Designing a nanobody against a bacterial helix-turn-helix regulator

The target is a bacterial helix-turn-helix transcriptional regulator, or possibly one domain of it. The site is a mostly helical surface, rich in charged side chains, and the binder is a 115-residue nanobody.

Target sequence: MDKEKLLKKFGEKVKLKRAELKLSQEELAFKCGFDRTYISLVERGLRNTSLSNLSILAEGLNTTISSLTEDL

Starting nanobody: QVQLQESGGGLVQAGGSLRLSCAVSGILVSTADMYWYRQAPGKQRELVAIIFDSGNIKYADSAKGRFTISRDNTKNTVYLQMDNLKPEDTAVYYCNAEDEDGSYWGQGTQVTVSS

Residues are numbered sequentially along each chain, not by an antibody scheme. The target's site includes Lys8, Glu12, Lys15, Leu16, Arg18, Ala19, Glu20, Gln25, Arg36 and Arg44 in helices, and Lys22 in a loop. All structures and binding outcomes here are computed predictions, and none has been measured. Every swap is in the nanobody and is made on the best design so far, which at first is the starting one.

1. Does the design with D33K and S54A lose predicted affinity? Yes, a great deal. Before the swaps, Asp33 in CDR1 forms a salt bridge with the target's Lys15, and Ser54 in CDR2 hydrogen-bonds to its Glu12. Lysine would bring a like charge to Lys15, and alanine has no hydroxyl. Either could be responsible, and the variant has no reliable pose to inspect.

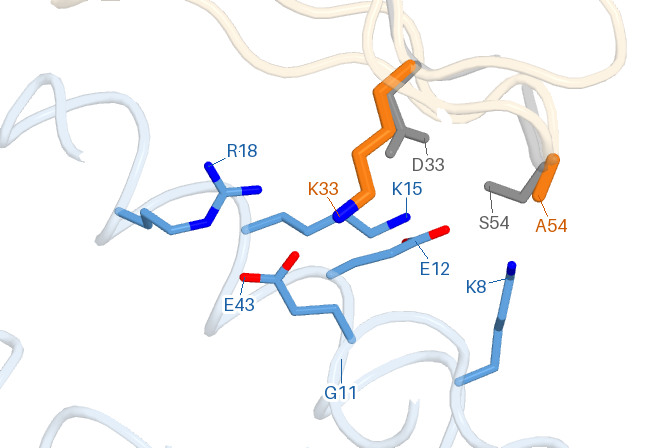
S54A and D33K laid onto the earlier pose near target Glu12 and Lys15, with old side chains gray, new ones orange and target residues blue. Only one of the repeated predictions is pictured each time, with dashes for its possible hydrogen bonds; some don't hold up in repeat predictions, and the text doesn't count them.

2. Is the design with D53T and K58E predicted to bind worse than the best design so far? No, they are comparable. In CDR2, Asp53 pairs with the target's Lys8 but also sits near its like-charged Glu12. Thr53 makes no lasting contact, so an attraction and a repulsion may cancel. Glu58 rests against the target's Leu16, as Lys58 does. Neither swap is kept.

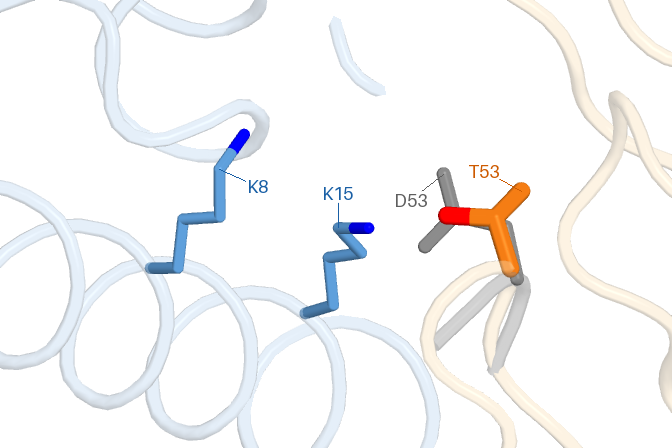
D53T with target Lys8 and Lys15.

3. Do F52G and N56Y compromise predicted binding? Yes, severely. Phe52 in CDR2 lies against the target's Glu12 and Lys15, while neighbouring Asn56 hydrogen-bonds to Glu12. Glycine removes the ring, and tyrosine replaces a small amide with something much bulkier. No dependable pose emerges, and the two effects cannot be separated.

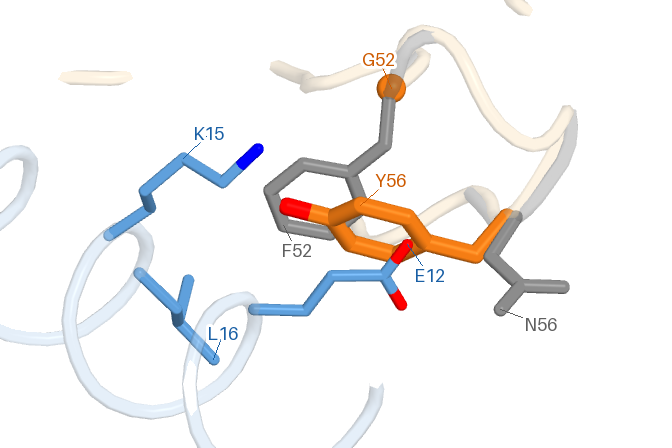
N56Y and F52G laid onto the earlier pose, with target Glu12, Lys15 and Leu16.

4. Is F52A positive, negative or null for predicted affinity? Negative, most likely, and by a wide margin. This swap alone leaves the nanobody without a convincing pose. The target's Glu12 and Lys15 have charged tips but hydrocarbon stems, and the phenyl ring probably covers these in a way a methyl group cannot.

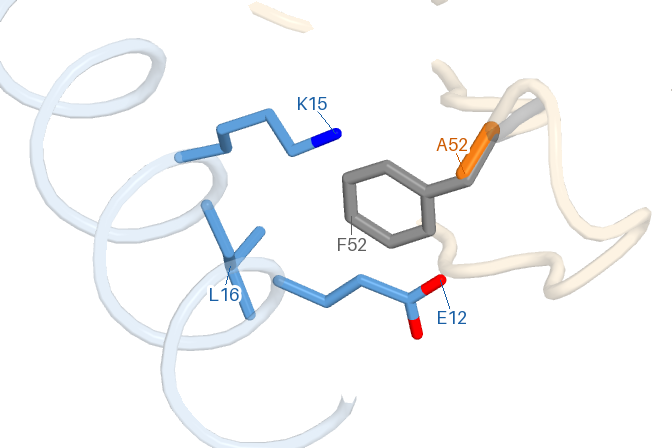
F52A laid onto the earlier pose, with target Glu12, Lys15 and Leu16.

5. Does the design with F52L and E98V lose affinity in the model? Yes, heavily. Leucine keeps position 52 hydrophobic but lacks a flat ring. In CDR3, valine cannot reproduce the salt bridge from Glu98 to the target's Arg18. With two changes and an uncertain pose, leucine cannot be judged on its own.

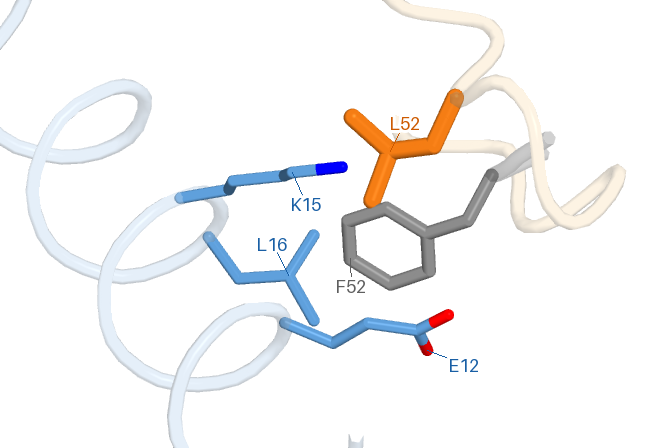
F52L with target Glu12, Lys15 and Leu16.

6. Is the design with N56Y and E100D expected to bind worse? Yes, far worse. Tyrosine again displaces the amide that bonds to the target's Glu12. Glu100 in CDR3 forms a salt bridge with the target's Arg44, and aspartate keeps the charge with a shorter reach. Crowding or lost reach could explain the result, but there is no trustworthy pose to tell them apart.

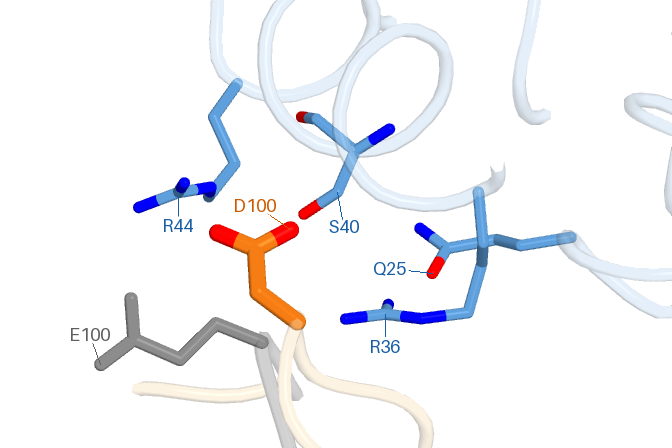
E100D laid onto the earlier pose, with target Arg36, Ser40 and Arg44.

7. Do S54N and K58Y compromise modelled binding? Yes, greatly, and the nanobody finds no reliable placement. Asparagine can donate a hydrogen bond, but it may be too large to take Ser54's place beside the target's Glu12. Tyrosine also puts a rigid ring where flexible Lys58 meets the target's Leu16.

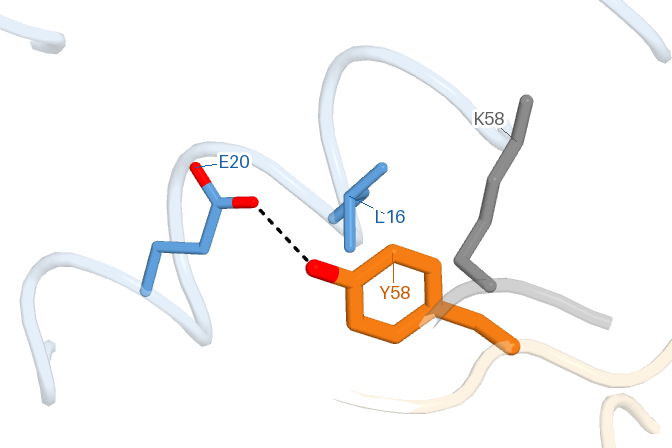
K58Y with target Leu16 and Glu20.

8. Are D33K and E100Q together positive, negative or null for predicted affinity? Strongly negative, most likely. The pair removes the acids that form salt bridges with the target's Lys15 and Arg44, and no clear pose remains. Both designs carrying Lys33 fare badly, which suggests repulsion from Lys15, though neither isolates it.

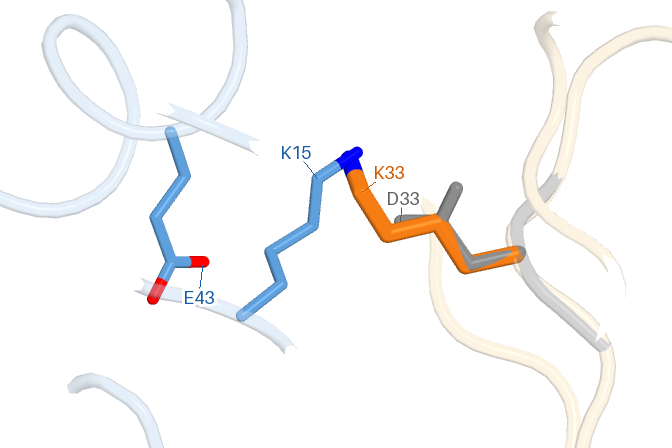
D33K laid onto the earlier pose, with target Lys15 and Glu43.

9. Does the design with M34N and E100R lose predicted affinity? No, it gains affinity. Position 34 in CDR1 has no lasting target contact before or after. Arg100 gives up the salt bridge to the target's Arg44 and only grazes Arg36, Ser40, Arg44 and Leu46. Target Arg44 instead gains a salt bridge with the nanobody's Asp33 and a backbone hydrogen bond involving Glu98. This rearrangement may help, but neither swap can take the credit alone. Both are carried forward.

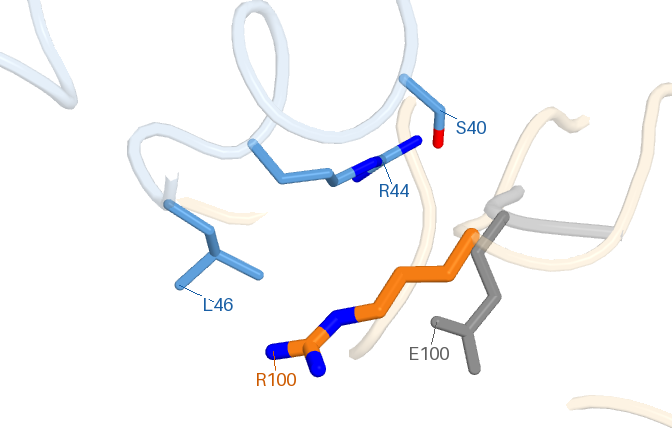
E100R with target Ser40, Arg44 and Leu46.

10. Is the design with K58E and D101Y predicted to bind worse than the new best design so far? No, it is better. Glu58 still rests on the target's Leu16, and position 101 in CDR3 makes no steady contact as either residue. The nanobody's Asn56 packs against Glu12, but the bonds just gained with target Arg44 disappear, and Arg100 now sits close to that like charge. These contacts do not explain the gain. Both swaps are kept.

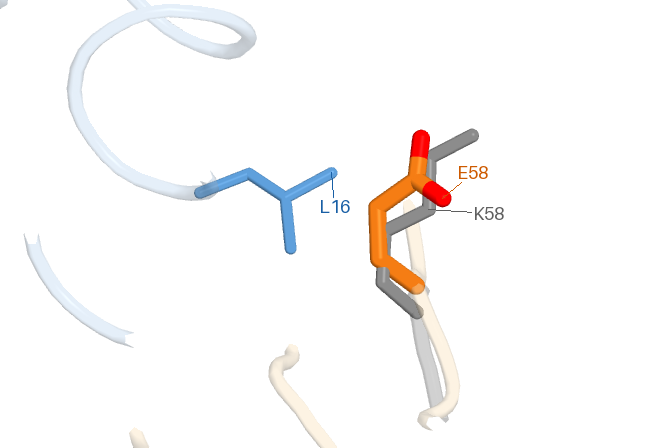
K58E with target Leu16.

11. Does G102S compromise predicted binding? Yes, it does. Neither glycine nor serine at this CDR3 position holds a contact with the target, so the interface offers no explanation. Glycine allows backbone angles that serine disfavors, and the loop may need that freedom.

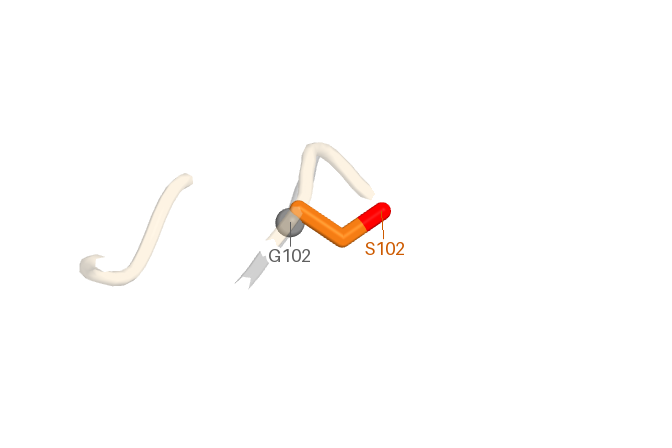
G102S, with no target residue close enough to be drawn.

12. Are F52H and E98M together positive, negative or null for computed affinity? Negative, most likely, and markedly so. Histidine offers the target's Glu12 and Lys15 a smaller, more polar ring than Phe52 does. Methionine cannot form Glu98's salt bridge with target Arg18. As in design 5, changing both positions leaves the pose unresolved and the blame unassigned.

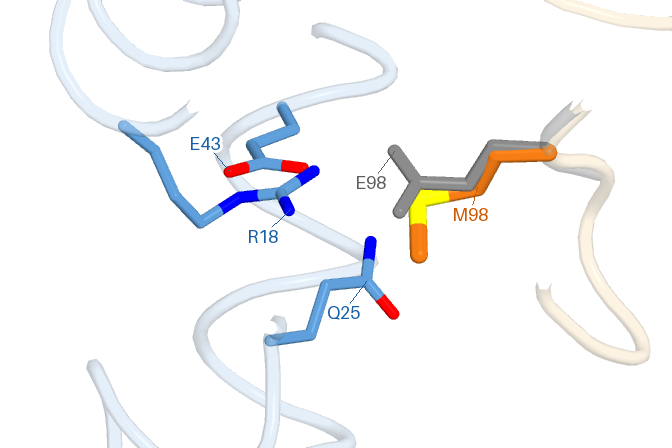
E98M laid onto the earlier pose, with target Arg18, Gln25 and Glu43.

13. Does the design with N34M and R100D lose predicted affinity? Yes, a large amount. Restored Met34 still has no steady contact. Asp100 forms a salt bridge with the target's Arg44, replacing Arg100's packing against a like charge. That looks favorable, so the contacts do not account for the loss. Position 34 may matter indirectly, or arginine's length may be worth more than matching charges.

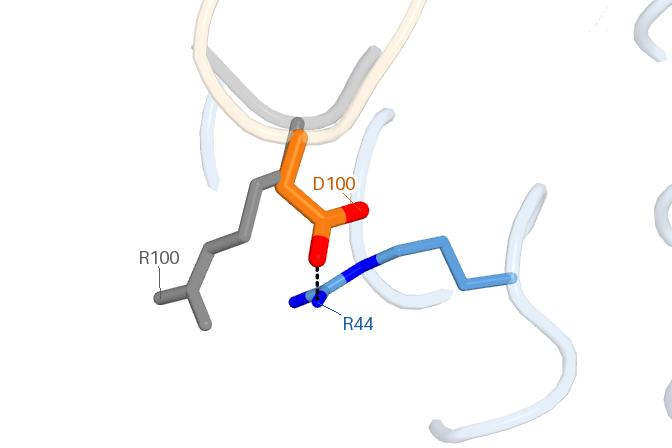
R100D with target Arg44.

14. Is the D33A design expected to bind worse than the best design so far? No, they are comparable. Ala33 loses the salt bridge but still touches the target's Lys15. The nanobody's Glu98 now pairs with that lysine and Tyr35 packs against it, which may compensate. An acid at 33 therefore seems dispensable here, though the swap is not kept.

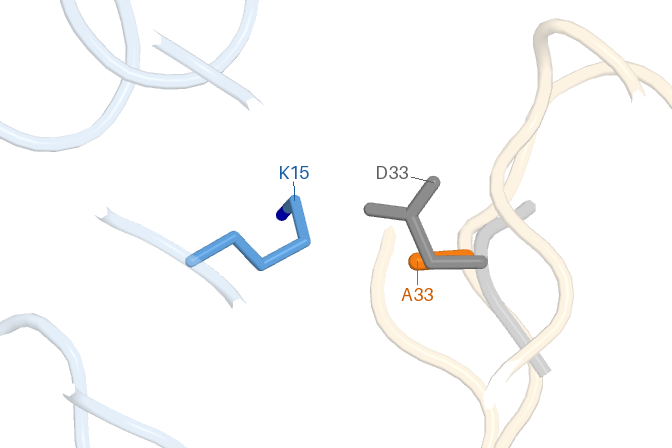
D33A with target Lys15.

15. Do D33W and F52K compromise predicted binding? Yes, badly. The nanobody adopts a different pose. Trp33 leaves the target's Lys15 for Lys3, Leu7, Leu46, Arg47 and Asn48, while Lys52 forms a salt bridge with target Glu4. These new contacts apparently cannot replace the original fit around Glu12 and Lys15.

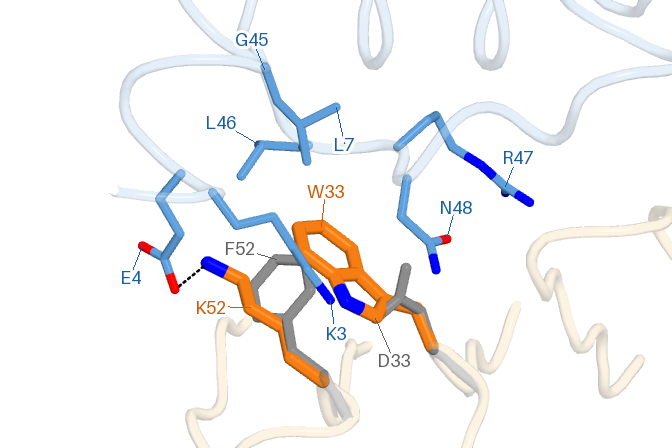
D33W and F52K with the binders superimposed, showing target Lys3, Glu4, Leu7, Leu46, Arg47 and Asn48.

16. Is S54Y positive, negative or null for predicted affinity? Negative, most likely, and by a lot, with no credible pose. Tyrosine has a hydroxyl, but carries it much farther from the backbone than Ser54 does. Together with the earlier alanine and asparagine designs, this suggests that the target's Glu12 needs a very short hydrogen-bond donor here.

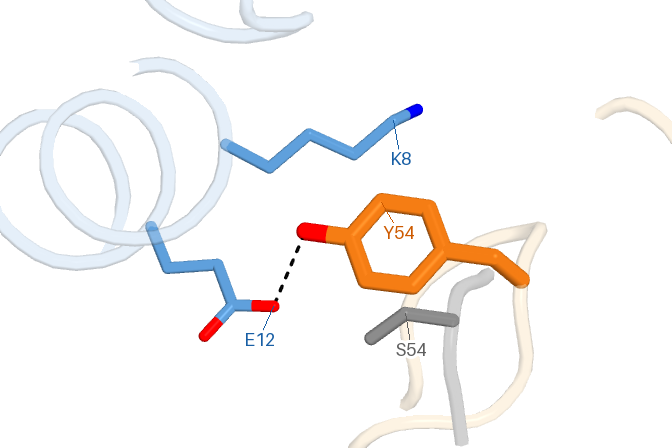
S54Y with target Lys8 and Glu12.

17. Does the Y35W design lose modelled affinity? Yes, affinity is lost. Tyr35 in CDR1 rests on the target's Ala19, and tryptophan reaches Lys15 as well. Other contacts are gained too, but the nanobody's Leu47 comes away from Ala19 and its Ile50 from Leu16. The larger ring may prop that part of the interface apart.

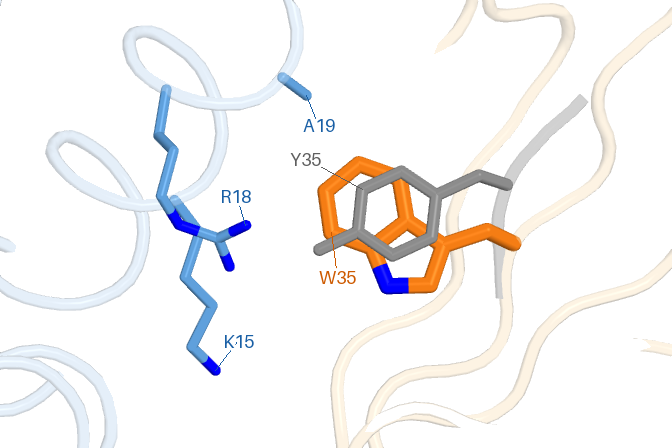
Y35W with target Lys15, Arg18 and Ala19.

18. Is the Y35K design predicted to bind worse than the best design so far? No, it is far better. Lys35 still packs against the target's Ala19. In the nanobody framework, Tyr37 gains a hydrogen bond to Ala19's backbone and Arg45 packs against target Lys22, although Ile50 and Asn56 lose some packing. Lys35 forms no salt bridge, so the benefit may come from a slim, flexible chain letting the framework settle closer. The swap is kept.

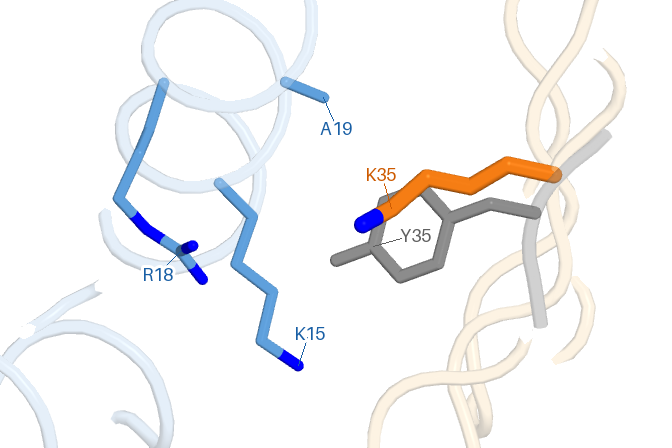
Y35K with target Lys15, Arg18 and Ala19.

19. Do I50Q and E58K compromise predicted binding? Yes, sharply, leaving no dependable pose. In CDR2, Ile50 only brushes the target's Leu16, while Glu58 lies against it. Glutamine puts a polar group beside that hydrophobic residue, and lysine reverses the charge at 58. Earlier designs hold their pose with Lys58, so Gln50 is the likelier cause, though it is not tested alone.

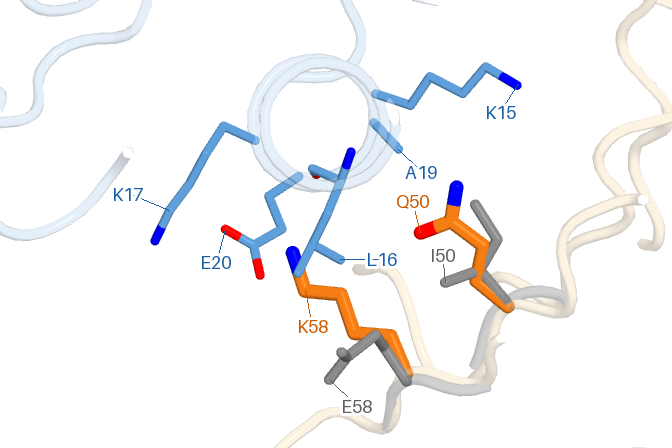
E58K and I50Q laid onto the earlier pose, with target Leu16, Ala19 and Glu20.

The best overall is design 18, which carries M34N, Y35K, K58E, E100R and D101Y. It is predicted to bind far better than the starting nanobody, with a confidently modelled interface.

Final nanobody: QVQLQESGGGLVQAGGSLRLSCAVSGILVSTADNKWYRQAPGKQRELVAIIFDSGNIEYADSAKGRFTISRDNTKNTVYLQMDNLKPEDTAVYYCNAEDRYGSYWGQGTQVTVSS

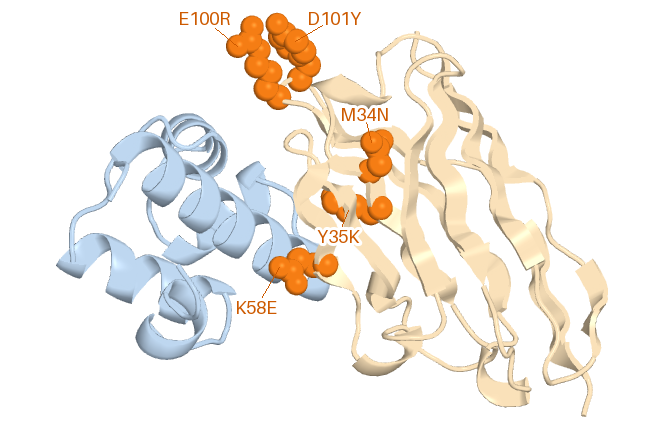
The final complex, with the target pale blue, the nanobody pale orange and the side chains that differ from the start as orange spheres.

The predictions favor a binder that fits closely along the target's helix from Glu12 to Ala19. The clearest requirements are Phe52 over target Glu12 and Lys15, a small hydroxyl at 54 for Glu12, and slender Lys35 against Ala19, with the framework's Tyr37 and Arg45 engaging Ala19 and Lys22. On evidence from paired swaps only, they also favor Asn56 for Glu12, Ile50 and Glu58 near Leu16, Glu98 for Arg18, and the combination of Asn34, Arg100 and Tyr101. Position 33 accepts aspartate or alanine beside target Lys15.

The predictions argue against replacing Phe52, adding bulk at 35 or 54, and putting serine in place of Gly102. Lysine or tryptophan at 33 and tyrosine at 56 are also suspect. Although this target is highly charged, an extra salt bridge does not guarantee better predicted binding, and side-chain size and shape appear to matter at least as much.